The binder covered a patch of HslJ, a heat shock protein from Sinobacterium, made up of β-strands, their adjoining loops and part of a helix. Everything below is computed rather than measured: the structures are predictions, and each verdict on binding reflects how a structure prediction model rated the interface.

Target sequence, which may be just one domain of the protein: MKKILLAALIASTAACSQLNGVTDMMSSDSLVGKWDISSINNEAVNEDSKAYIEFGKDGKVHGNSSCNNFTGGFDIAKMGLDFGPIAGTRKLCDNAANLQETKLLQALPKVSDYGIEDGGLVLKDAEGNTLVKAQRQ

Starting minibinder, 65 residues: GEEEEDEEEFEFLEKVLEKAIEEIKKNGDKDLEVYGPAYDEYGYVYVLDPKTQKKYKINYKEYLQ

Predicted structure:
């Protein structure tokens, strides 16, 4: 004698009660703007330095090392800060400006995080070491 | 003024950067160099790839056409 068992389909509706995630990690407004660089690797910039870095809403970064202009991309989507490739000119300035430029361009590729406190920007490596400090212009 | 001159240079550097990224993608890690005299022609432009630490020099004259 055959008995047909009706299998009840368990409709598992995983109701996602989570709010739709937004790009809150992409708070470009706090980083966006022009920042006058005050130190590189915990060493003060040259007394007459005009070095700066400017983050745009379009994901582009522009800056000057006090000698050469540079530009690139940046990304903050992963709770940090990563620079893409950086293009810049290669004119020669005085020795102090050239040395400062070298220190800055060696520091930027190591950046993986940032912090903003009281109008001050700190760019950090993956270990939390300070690479660049700047003040909002 | 000085800000207008910087803006033009940044636009130039962005064009060079865009072309450099295209070349890197097409040719893998082929080294690219921008050649030309310093200061008077913007003949020198470099591109630093932060992941590999490689420096690429771009011949910007190829991008002025």
């Amino acid at each position: 004698m055959k008995k047909i068992l009706l299998a009840a389909l368990i409709a598992s509706t995983a109701a996602c009660s989570q709010l739709n995630g937004v790009t809150d990690m992409m708070s470009s407004d706090s980083l966006v703007g022009k920042w006058d660089i005050s130190s590189i690797n915990n060493e003060a910039v040259n007394e007459d330095s005009k070095a700066y870095i400017e983050f745009g809403k379009d994901g582009k970064v522009h800056g000057n090392s006090s000698c050469n202009n540079f530009t690139g991309g940046f990304d903050i989507a992963k709770m940090g800060l990563d620079f893409g490739p950086i293009a810049g000119t290669r004119k020669l300035c005085d020795n102090a400006a050239n040395l400062q430029e070298t220190k800055l361009l060696q520091a930027l590729p190591k950046v993986s995080d940032y912090g903003i406190e009281d109008g001050g920007l700190v760019l950090k490596d993956a270990e939390g070491n300070t690479l660049v400090k700047a003040q909002r212009q | 003024g000085e800000e207008e001159e910087d803006e033009e240079e940044f636009e130039f550097l962005e064009k060079v950067l865009e072309k450099a990224i295209e070349e890197i993608k097409k040719n893998g890690d082929k080294d690219l160099e921008v050649y030309g005299p310093a200061y008077d022609e913007y003949g020198y432009v470099y591109v630093l790839d932060p992941k590999t630490q490689k420096k690429y020099k771009i011949n910007y004259k190829e991008y002025l056409q």

## Design 1

L13→T in the binder's helix, with Q53→K and K57→Y in its third strand, scored below the start. Neither sequence could be placed reliably on the target, so there were no contacts to explain the difference.

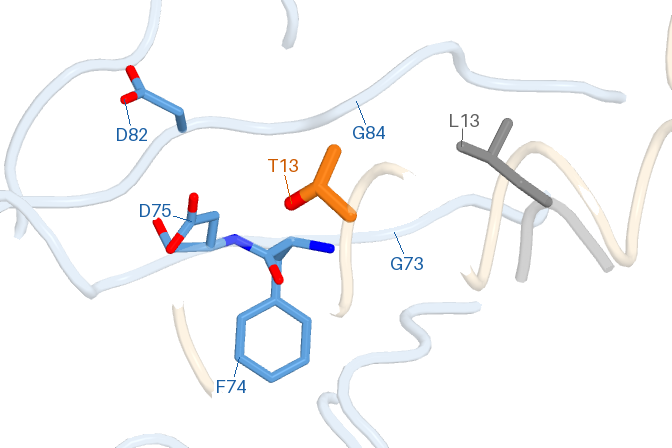
L13→T near target G73, F74, D75, D82 and G84, with the old binder laid onto the new pose, the old side chain gray, the new one orange and target residues blue. Dashes in these pictures mark polar contacts in a single prediction; the discussion ignores those that don't recur across predictions.

## Design 2

Y35→Q, P37→A and Y39→L, all in the binder's first strand, were favored over the start by the calculation. A defined pose appeared, with backbone hydrogen bonds from Q35 to target I86, A37 to target I86 and G88, and L39 to target G88 and R90. Q35 also rested against target P109, and A37 against target A87.

This is the pattern of two strands pairing edge to edge. Proline has no backbone NH to donate, so its removal plausibly helped, though it was not tested alone. All three changes were kept.

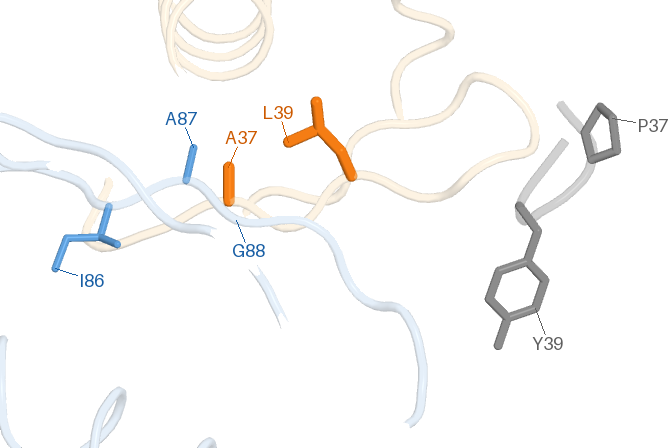
Y39→L and P37→A beside target I86, A87 and G88, with the old binder laid onto the new pose.

## Design 3

With I21→T in the helix and K55→I in the third strand, the binder scored above design 2 and became the best design so far. T21 only grazed target P85, while position 55 stayed out of the interface. Elsewhere, binder Y42 gained a backbone hydrogen bond to target K91 and binder Y46 met target A87, although binder E9 left target T89. Any benefit was probably indirect.

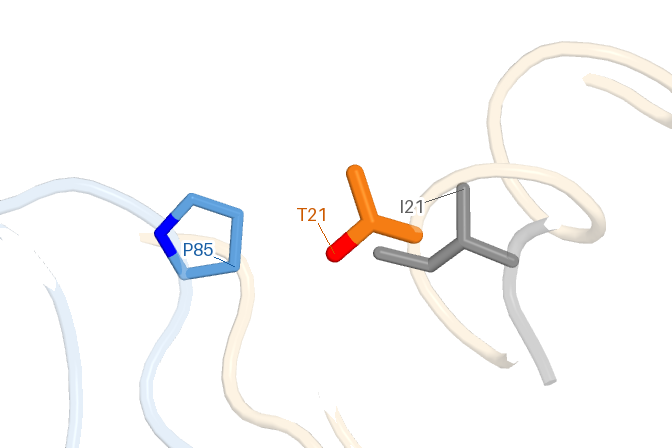
I21→T next to target P85.

## Design 4

L17→R in the helix and Y44→L in the second strand gave what was expected to be a weaker binder than design 3. L17 had lain against target G72, P85, I86 and A87, a nonpolar patch that may suit a charged arginine poorly, and R17 lost I86. L44 kept tyrosine's contacts with target R90. Binder E9 regained target T89, but binder E14 lost target H62 and T71, and binder Y42 lost its bond to target K91.

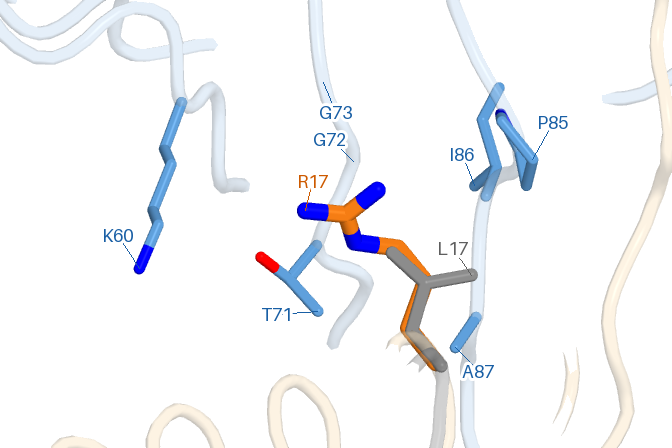
L17→R among target T71, G72, P85, I86 and A87.

## Design 5

The calculation disfavored D6→Q in the helix, combined with G43→M and V47→Y in the second strand, relative to design 3. The binder no longer docked convincingly. D6 had hydrogen-bonded to target N69, G43 had brushed target R90 and K91, and V47 had touched target A87. Each replacement was larger, so crowding was one possible cause.

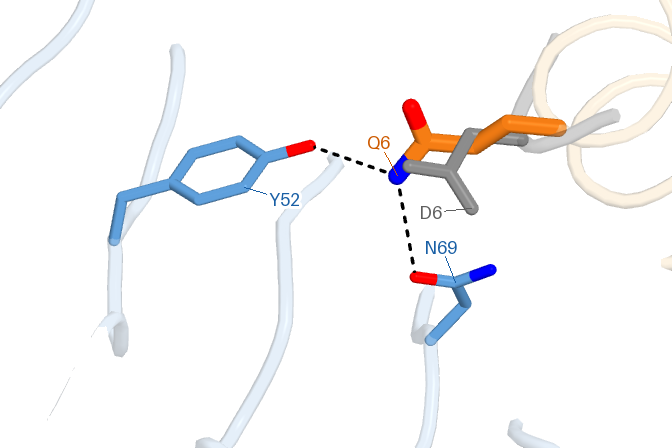
D6→Q near target Y52 and N69.

## Design 6

E9→L and L13→F in the helix, plus P50→H in a loop, scored far below design 3. The pose became uncertain. Leucine's side chain could not replace the hydrogen bond from E9 to target N69, and phenylalanine may have been too bulky for the place L13 held against target N69, F70, A87 and G88. P50 had also been in contact, with target G84, P85 and P109.

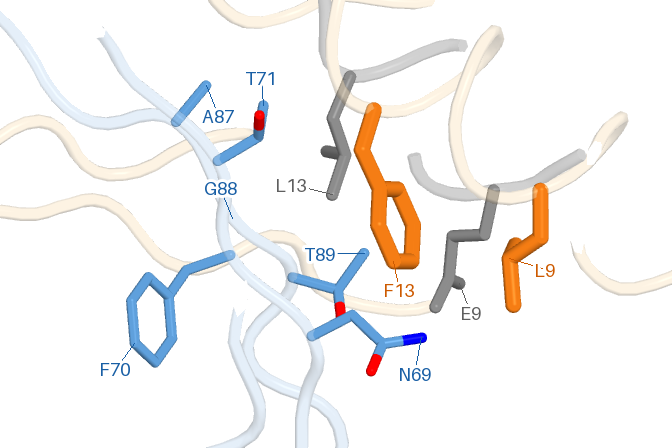
L13→F and E9→L near target N69, F70, A87 and G88, with the variant laid onto the earlier pose.

## Design 7

A much weaker binder than design 3 was expected from L17→Y in the helix and Y42→H in a loop. No reliable placement remained. Tyrosine brought a large ring to leucine's spot by target P85 and A87, while Y42 had touched target T89 and made backbone bonds to target R90 and K91. Either change could have been responsible.

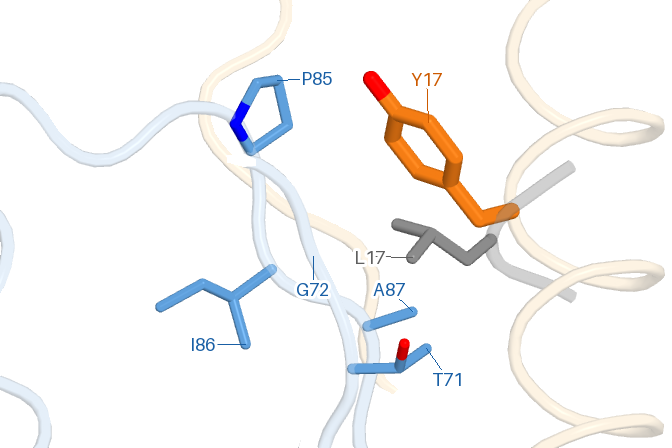
L17→Y beside target G72, P85, I86 and A87.

## Design 8

E9→D and L17→I in the helix, with I55→A in the third strand, were strongly disfavored against design 3. Mild as they looked, they left the binder without a settled pose. Aspartate has a shorter reach toward target N69, and isoleucine branches nearer the backbone than leucine. I55 had no lasting target contact, but trimming it might have loosened the binder's own fold.

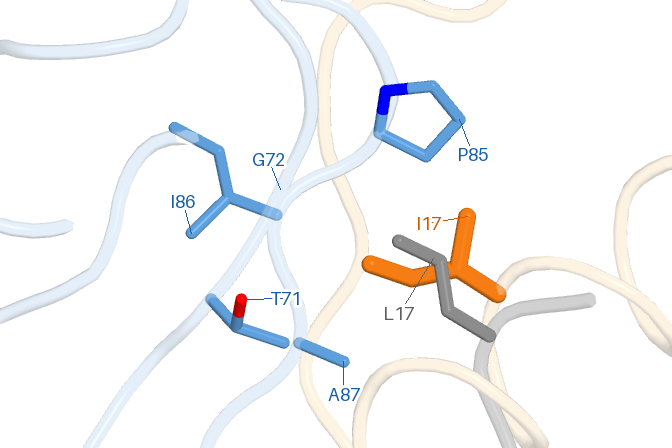
L17→I beside target G72, P85, I86 and A87.

## Design 9

Changing loop residue Y42→Q and second-strand residue L48→Y produced a design that scored below design 3. Y42 had engaged target T89, R90 and K91, and L48 had hydrogen-bonded through its backbone to target I86 while touching I86 and P109. Neither replacement held on to the target, a reminder that side-chain changes can cost backbone bonds too.

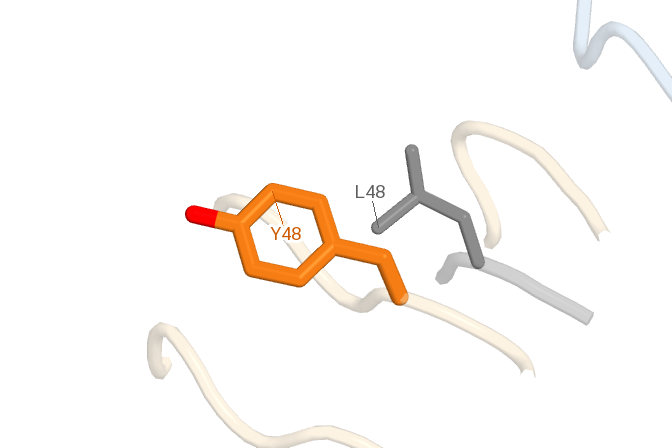
L48→Y, with the old binder laid onto the new pose and no target residue close enough to draw.

## Design 10

Two helix changes, E9→F and L17→F, were expected to weaken binding greatly compared with design 3. The model could not position this binder with confidence. F9 had no side-chain group to hydrogen-bond with target N69, and F17 may have fitted less well than leucine by target P85.

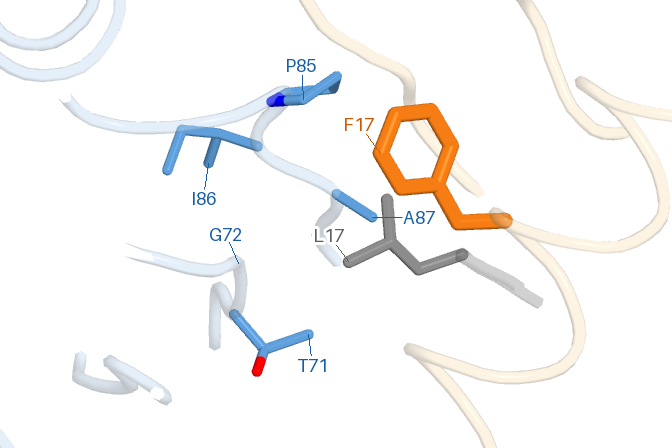
L17→F beside target G72, P85, I86 and A87.

## Design 11

E23→L in the helix, L32→I in a loop and A38→F in the first strand scored far above design 3, and all were carried forward. Positions 23 and 32 had no lasting target contact before or after. Neither had A38, but F38 reached target I86, G88, R90 and L105. Glycine's missing side chain leaves room for a ring, and leucine and the arginine stem offer nonpolar surface, making F38 the likeliest contributor.

The pose shifted as well. Binder Q35 again bonded to the backbone of target I86, and binder F10 and L13 gained target T71 and T89, respectively. Binder E14 left target H62 and T71, and binder L17 left target G72.

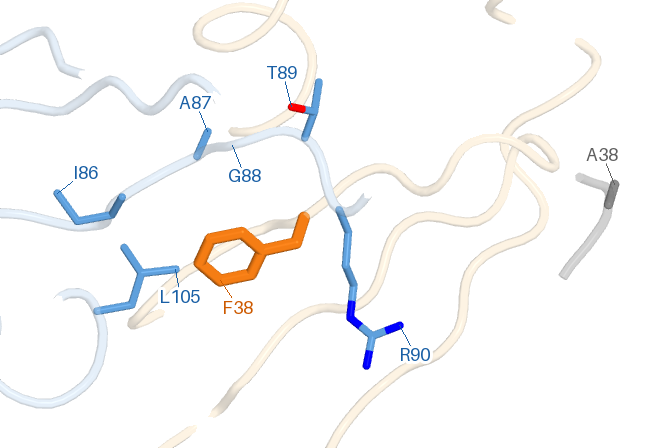
A38→F among target I86, G88, R90 and L105, with the old binder laid onto the new pose.

## Design 12

Against design 11, the calculation heavily disfavored E11→K in the helix, F38→L in the first strand and Y46→T in the second. L38 kept target G88 and R90 but lost I86 and L105, and T46 only skimmed target R90, where tyrosine had rested. Position 11 stayed clear of the target. The smaller side chains probably covered too little surface, and binder F10 also lost target T71. New contacts from binder V34 and A37 to target P85 and A87 did not compensate.

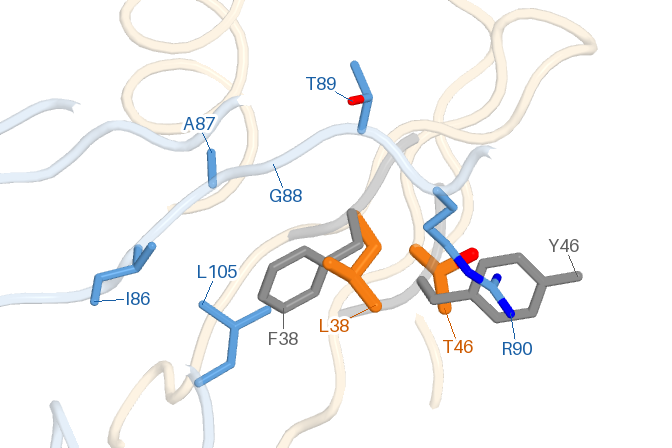
F38→L and Y46→T near target I86, G88, R90 and L105.

## Design 13

The binder carrying E14→Q in the helix, with A37→Y and D40→S in the first strand, scored far below design 11. Neutral Q14 traded a salt bridge with target K60 for a hydrogen bond to target T71. Y37 lay against target R90 instead of pairing with I86 and G88, and S40 lost aspartate's faint contact with that arginine. The pose moved, and binder Q35 lost its bond to target I86, suggesting that the strand pairing had been disrupted.

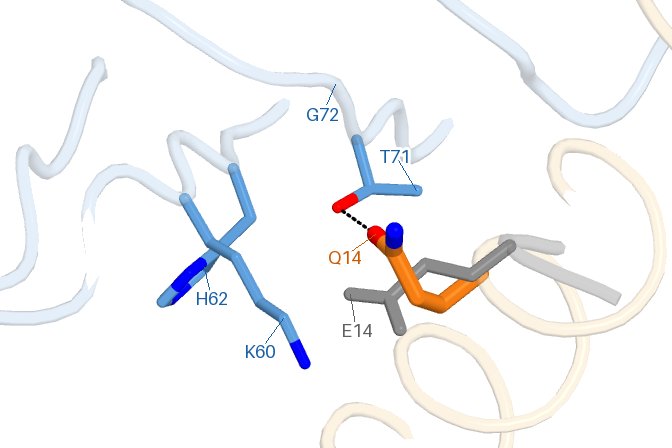
E14→Q near target K60, H62, T71 and G72.

## Design 14

Two loop changes, Y42→K and P50→K, were expected to make a much stronger binder than design 11, and this became the best design so far. Both positions had touched the target in design 3, but neither did so steadily in design 11 or here. The only gain was binder V34 against target P85, so the contacts did not explain the size of the improvement.

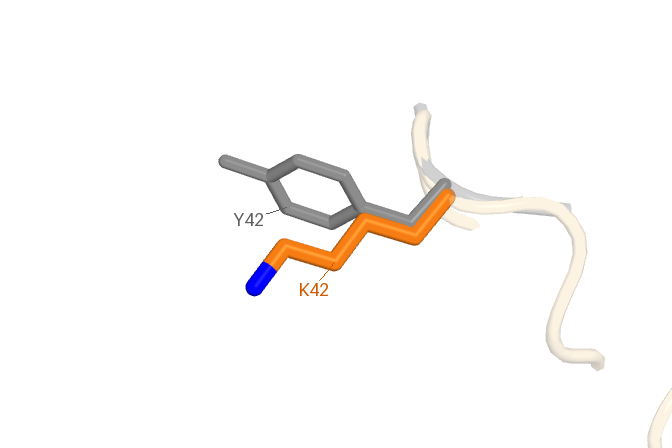
Y42→K, with no target residue close enough to draw.

## Design 15

E14→Q and L17→F in the helix, together with F38→L in the first strand, were disfavored relative to design 14. Q14 lost the salt bridge to target K60 and just brushed target T71, while L38 again fell short of target L105. F17 kept leucine's contact with target P85, but binder V34 lost its own. The losses at 14 and 38 echoed designs 13 and 12, though neither was isolated.

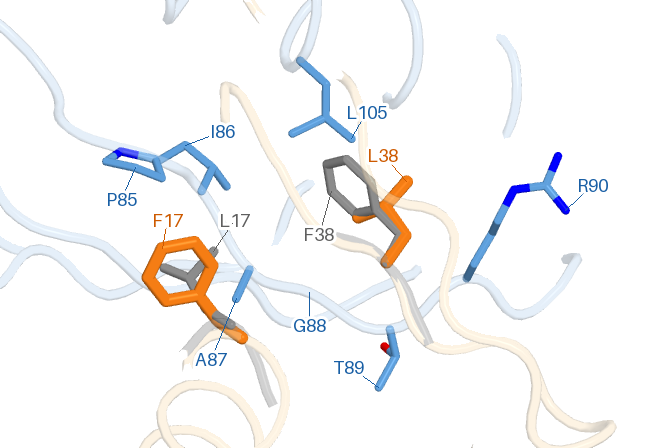
F38→L and L17→F near target P85, G88, R90 and L105.

## Design 16

E7→S and E14→H in the helix, with L39→E in the first strand, scored far below design 14. S7 gave up a marginal contact with target H62. H14 still touched target K60 but formed no salt bridge. E39 kept the backbone bonds to target G88 and R90, yet binder F10 lost target T71 and binder E41 lost target K91, while binder L13 gained target A87. The missing charge pair was a plausible part of the decline.

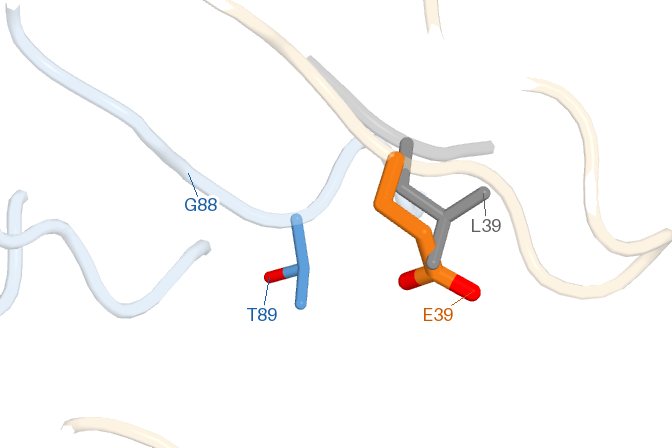
L39→E beside target G88 and T89.

## What this target wants

Design 14 was the best overall, scoring far above the start with a confidently predicted interface. It combined the changes from designs 2, 3, 11 and 14.

Final sequence: GEEEEDEEEFEFLEKVLEKATELIKKNGDKDIEVQGAFLDEKGYVYVLDKKTQKIYKINYKEYLQ

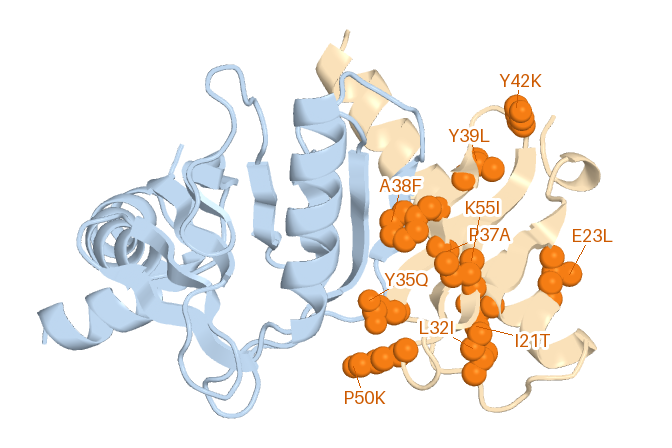
The final complex, with the target pale blue, the binder pale orange and side chains that differ from the start as orange spheres.

The predictions favor a binder strand that pairs through Q35, A37 and L39 with the backbone of target I86, G88 and R90. They favor a small residue at binder position 37, rather than proline or tyrosine, and an aromatic ring at 38 that reaches target L105. Binder Y46 adds cover over target R90, and binder E41 touches target K91.

Along the binder's helix, they favor D6 and E9 hydrogen-bonding to target N69, F10 lying across target H62, G63 and N69 to T71, and a negative charge at 14 facing target K60. Leucine is preferred at 13, against target N69, G88 and T89, and at 17, which joins binder V34 on target P85.

The calculation disfavored designs that removed the charge at binder position 14, shrank F38, or replaced E9 or L17, even conservatively. Every design carried several changes, so these preferences are inferences, best supported where the same contact was lost repeatedly.